# Reshaping a nanobody against a glutaredoxin domain protein

The target is a glutaredoxin domain-containing protein from Actinomycetota. The site spans several strands, an alanine-rich helix and nearby loops.

Target sequence: MAGEIVVYTRPGCPFCFMLRRGLRKRKIRFTEVNIWEDPAAAAAVRAVADGNETVPTVHVAGQWLVNPKAAKVAELAAA

Starting nanobody: QVQLVESGGGLVQPGRSLRLSCAASGYTYSFPYEAWYRQAPGKQRELVASIFDSGRTDYADSVKGRFTISRDNGKNTVYLQMNSLKPEDTAVYYCNVLPYSYWGQGTQVTVSS

All structures and binding outcomes here are computed, not measured. Residues are numbered sequentially along each chain, without an antibody scheme. Each step changes the running best binder, initially this nanobody.

## Y33->W

How would you characterise the outcome of Y33->W? Predicted binding is greatly impaired. In CDR1, Y33 rests against A44 of the target's helix. With tryptophan no reliable pose emerges, perhaps because the double ring is too bulky.

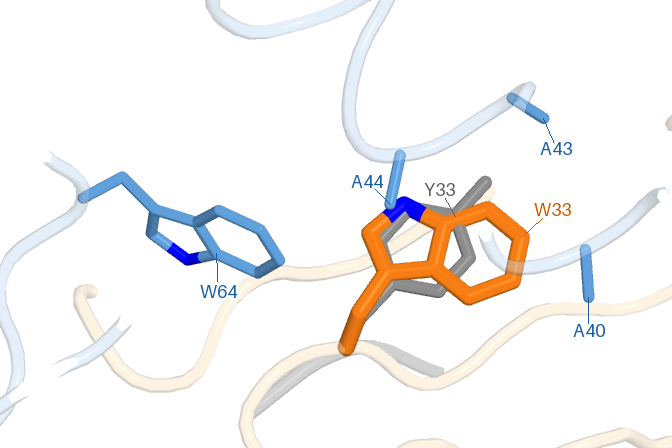
Y33->W near target A40, A43, A44 and W64, with the old side chain gray, the new one orange and target residues blue. In every panel, a dashed line is a polar contact in that particular model; the discussion ignores those that don't recur across predictions.

## R56->G

By your best estimate, does R56->G strengthen, weaken or preserve binding? It weakens it, by this estimate. This CDR2 arginine lies against target A47 and hydrogen-bonds to its backbone. Glycine has no side chain to do either, and the pose becomes uncertain.

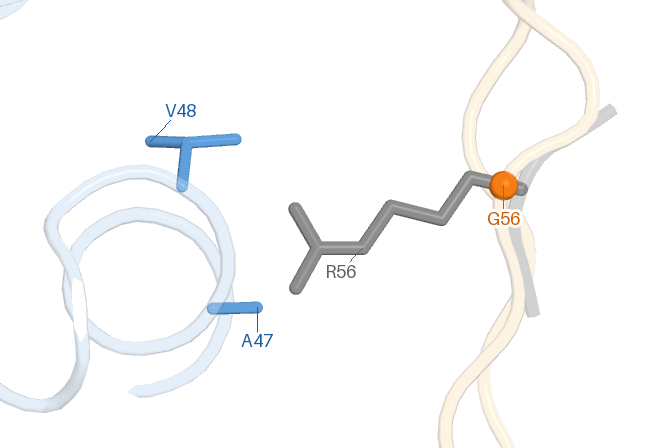
R56->G near target A47 and V48.

## P32->Y, R56->Y, Y100->D, S101->F

True or false: this variant and the running best bind about equally? False; the variant is predicted to bind far worse. It replaces a proline lying on target H59 and W64, along with hydrogen-bond partners of target A47, E4 and D38. No dependable pose remains, and no single change can be blamed.

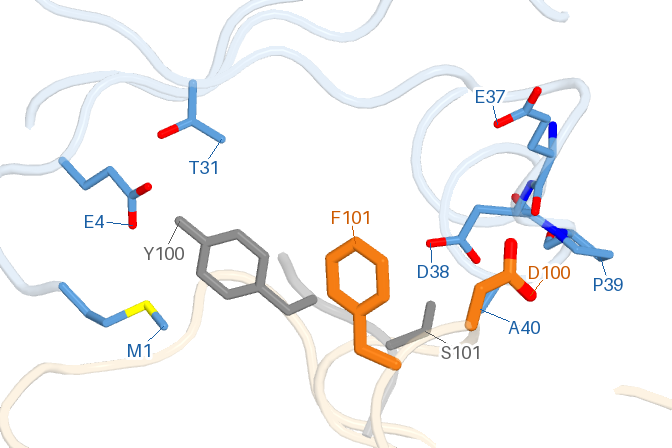
S101->F and Y100->D, laid onto the earlier pose, near target E4, T31 and D38.

## Y29->Q

If the running best acquires Y29->Q, which way does binding move? Upward, most likely. The CDR1 tyrosine touches target A2, whereas glutamine makes no steady contact. Binder Y100 now also leans on target E4, so removing the ring may let the loops settle. The change is kept.

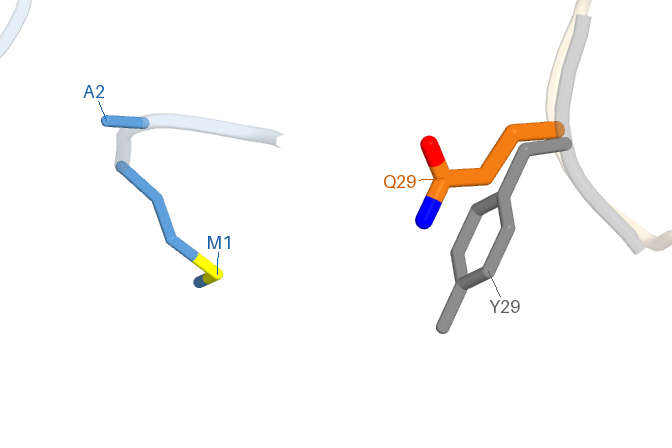
Y29->Q near target M1 and A2.

## E34->M, F52->L, R56->K, D58->N

Should I expect these changes to boost binding? Yes, a boost is predicted. In CDR2, L52 retains target V48 and W64 but gives up A44 and A47. K56 keeps the hydrogen bond to target A47 and adds a salt bridge with target D50, while N58 moves closer to target A47. Position 34 has no steady contact either way. All four carry forward, sharing the credit.

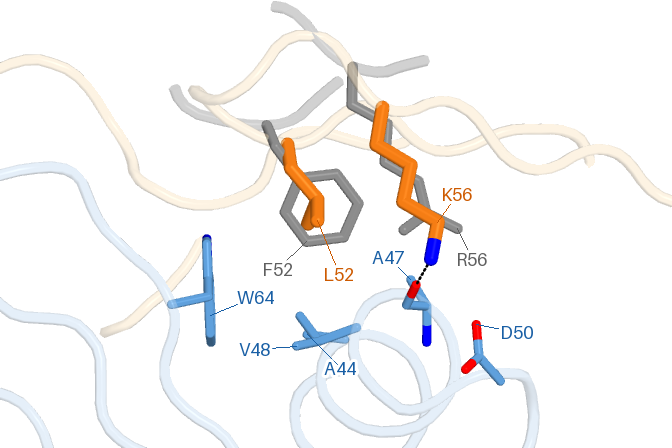
F52->L and R56->K near target A47, V48, D50 and W64.

## Y33->D, N96->L

Following these changes, how does the binder compare with the running best? It is predicted to bind far worse, with no trustworthy pose. N96 in CDR3 only grazes target A40, while Y33 covers target A44. A charge against that nonpolar patch could be costly, though leucine may contribute.

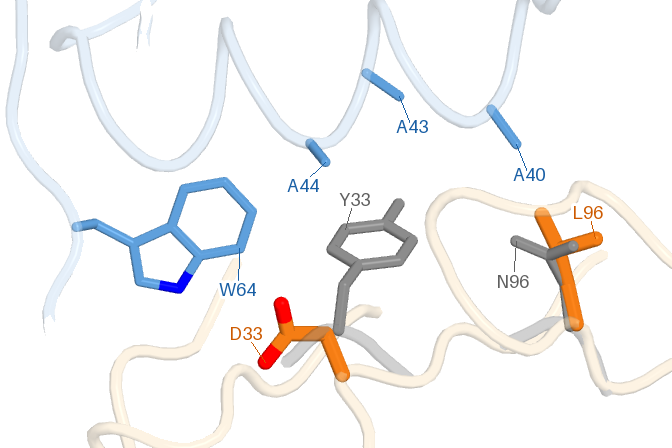
Y33->D and N96->L, laid onto the earlier pose, near target A40 and A44.

## P32->F, Y100->K

How would you characterise this pair's outcome? Predicted binding is impaired. F32 keeps proline's contacts with target H59 and W64 and adds V6. K100, despite its complementary charge, loses tyrosine's hold on target E4 and T31. That loss may outweigh the gain.

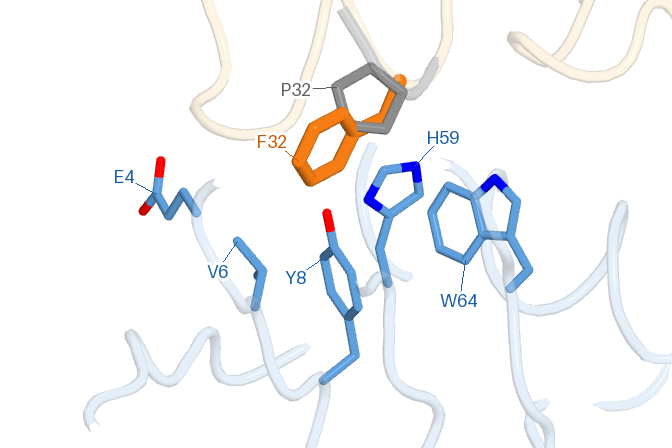
P32->F near target V6, H59 and W64.

## Q29->L

Would you estimate that Q29->L strengthens, weakens or preserves binding? It preserves it, by this estimate. Both side chains merely brush the target's N-terminal stretch, suggesting that the earlier gain comes from shedding tyrosine rather than adding an amide. Q29 stays.

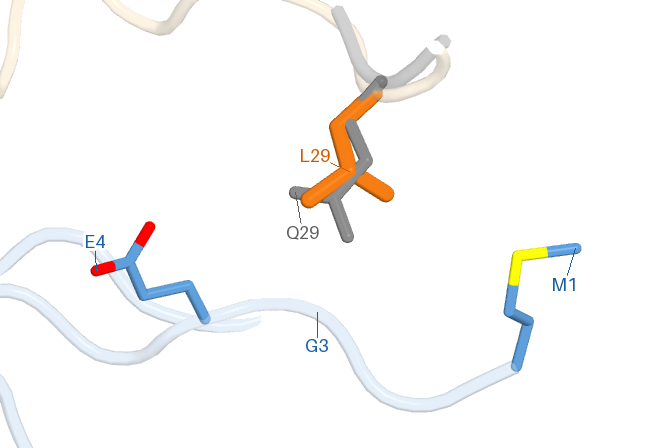
Q29->L near target M1, G3 and E4.

## L52->F, K56->F, L98->K, Y100->N

True or false: this variant binds about as well as the running best? False; its modelled binding is far worse and its pose uncertain. F56 cannot form lysine's salt bridge with target D50, and K98 puts a charge where leucine covers target A40 and A41. Either could matter, as could the other two changes.

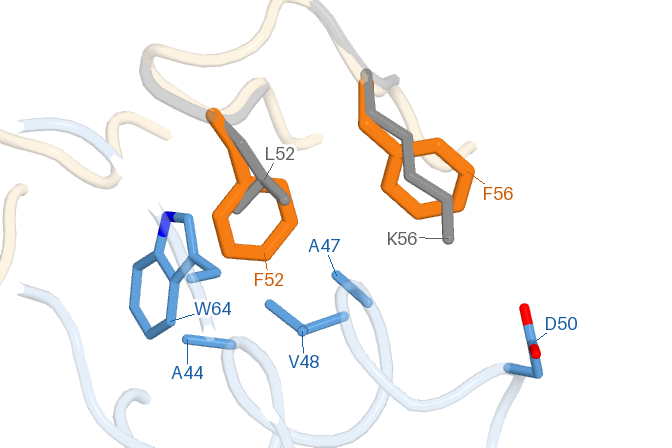
L52->F and K56->F, laid onto the earlier pose, near target A47, V48, D50 and W64.

## Y27->F, K56->R, L98->N, Y100->F

If the running best acquires these changes, where does binding go? Sharply downward, most likely. R56 keeps the salt bridge with target D50 but loses the bond to A47. N98 holds target A41 but not A40, and F100, lacking a hydroxyl, loses the bond to target E4. Both phenylalanines reach target M1, apparently too little compensation.

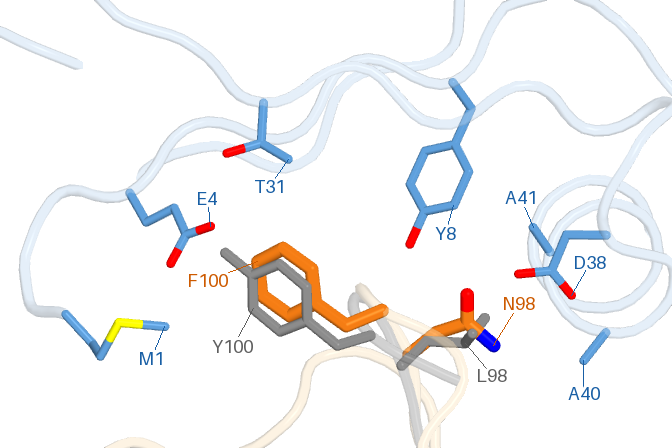
L98->N and Y100->F near target M1, E4, T31, A40 and A41.

## D53->E

Should I expect D53->E to boost binding? No, expect a steep decline. This CDR2 aspartate hydrogen-bonds to target H59 and W64. Glutamate keeps the charge but yields no convincing pose, so its extra carbon probably misplaces the carboxylate.

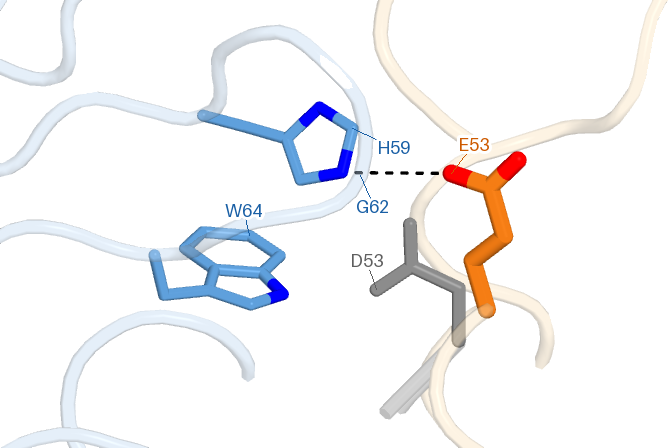
D53->E near target H59, G62 and W64.

## Y33->H, P99->A

Following these changes, how does the binder compare? It is predicted to bind better than the running best. Where tyrosine rests on target A44, the smaller histidine nestles among target Y8, A40, A41 and A44 and hydrogen-bonds to Y8. A99 largely gives up proline's contact with target V6.

The pose shifts: binder T28 bonds to target E4, binder P32 reaches target V6, and framework Y37 meets target P39. Binder L52, K56 and L98 let go of target V48, D50 and A40, respectively. Both changes are kept, and their effects cannot be separated.

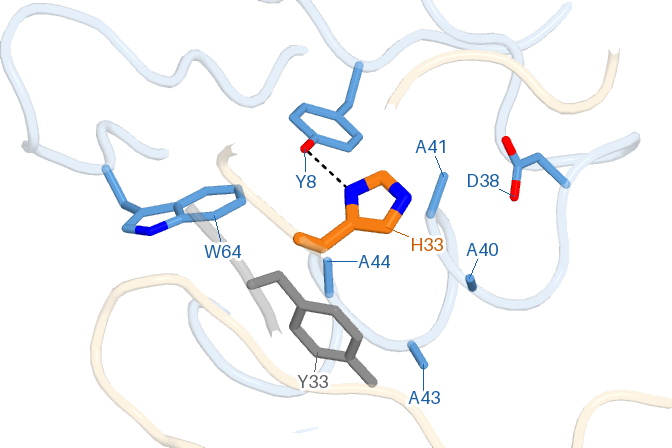
Y33->H near target Y8, A40, A41 and A44.

## P32->L, L52->W

How would you characterise the outcome here? Predicted binding is severely impaired, with no reliable pose. Binder P32 and L52 both press on target W64, so enlarging them together may crowd it.

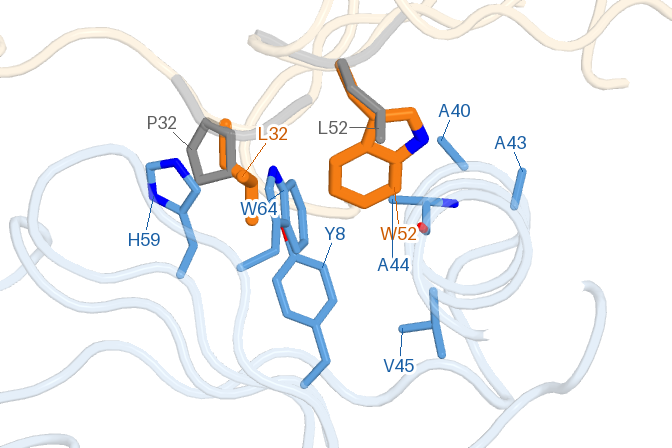
L52->W and P32->L, laid onto the earlier pose, near target A44, H59 and W64.

## H33->Y, Y100->P

By your estimate, does this pair strengthen, weaken or preserve binding? It weakens it greatly, by this estimate. Y33 lies on target A43 and A44, without histidine's bond to Y8, and the contacts largely revert to the earlier pose. This hints that histidine supports the newer arrangement. However, proline could also distort CDR3, even though Y100 only skims target E37.

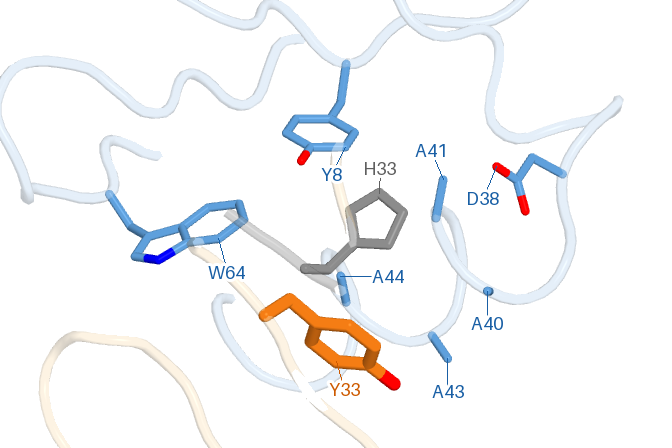
H33->Y near target Y8, A40, A43 and A44.

## Y27->R, Q29->R, S50->Q, L98->I

True or false: this variant and the running best bind about equally? False; the variant is expected to bind far worse. Neither arginine steadily engages the target, and I98 loosens leucine's grip on target V6. Binder Q50 gains target A43 as binder N58 loses it. These modest shifts do not fully explain the drop.

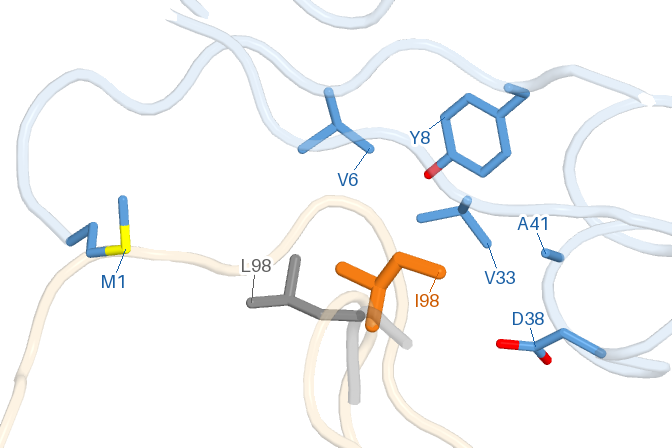
L98->I near target V6, Y8 and V33.

## T28->H, A99->H

If the running best acquires both histidines, which way does binding move? Upward, most likely. T28 hydrogen-bonds to target E4; H28 does so through its backbone and also lies against it. H99, like alanine, stays peripheral, but binder L98 gains target T31. Closer packing may explain the gain, and both changes carry forward.

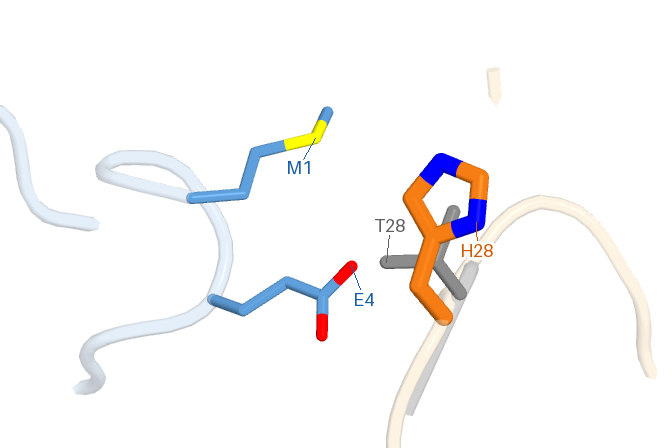
T28->H near target M1 and E4.

## S50->D, K56->I, N58->Q, Y100->H

Should I expect these changes to boost binding? No, expect a large decline. I56 touches target A47 without lysine's hydrogen bond, and Q58 loosens from target A43. H100 loses tyrosine's backbone bond to target D38 and its contact with P39. Binder D50 stays marginal, while binder H99 takes over target Y8 from binder H33. Several losses probably add up.

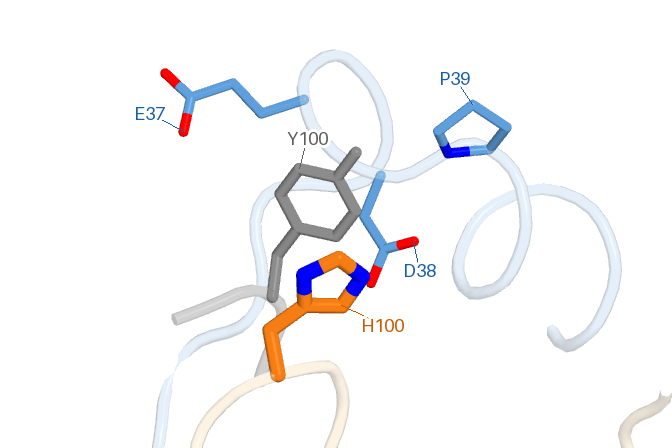
Y100->H near target E37, D38 and P39.

## What the predictions favor

The overall best design carries T28->H, Y29->Q, Y33->H, E34->M, F52->L, R56->K, D58->N and P99->H. Its modelled interface is confident, and its predicted binding is far better than the starting nanobody's.

Final sequence: QVQLVESGGGLVQPGRSLRLSCAASGYHQSFPHMAWYRQAPGKQRELVASILDSGKTNYADSVKGRFTISRDNGKNTVYLQMNSLKPEDTAVYYCNVLHYSYWGQGTQVTVSS

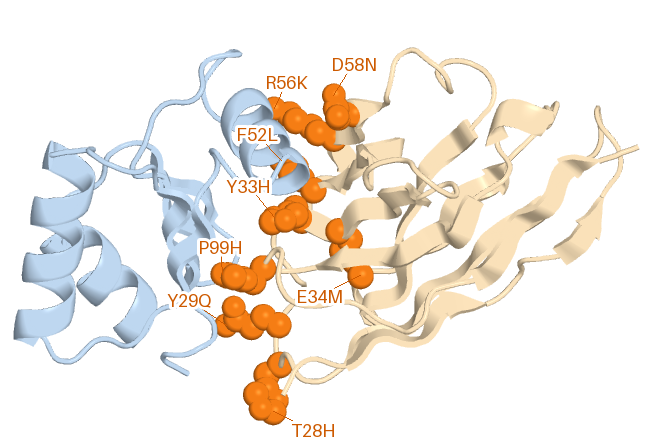
The final complex, with the target pale blue, the binder pale orange and side chains that differ from the start as orange spheres.

The predictions favor compact side chains at the centre: binder H33 bonding to target Y8 beside the helix alanines, and binder P32 and L52 around target W64. Binder 53 needs aspartate's short reach to target H59 and W64, and binder 56 suits a long hydrogen-bond donor, here lysine, for the backbone of target A47.

Around this centre, binder residues 27 to 29 gather on target E4, and binder L98 covers target V6 and T31. Binder Y100 meets target D38 and P39, while framework Y37 and L47 rest on target P39 and A40.

The predictions argue against tyrosine at binder 29, tryptophan at 33, glutamate at 53 and glycine at 56. Replacing binder P32, L98 or Y100 also looks risky, though that evidence comes only from combined changes.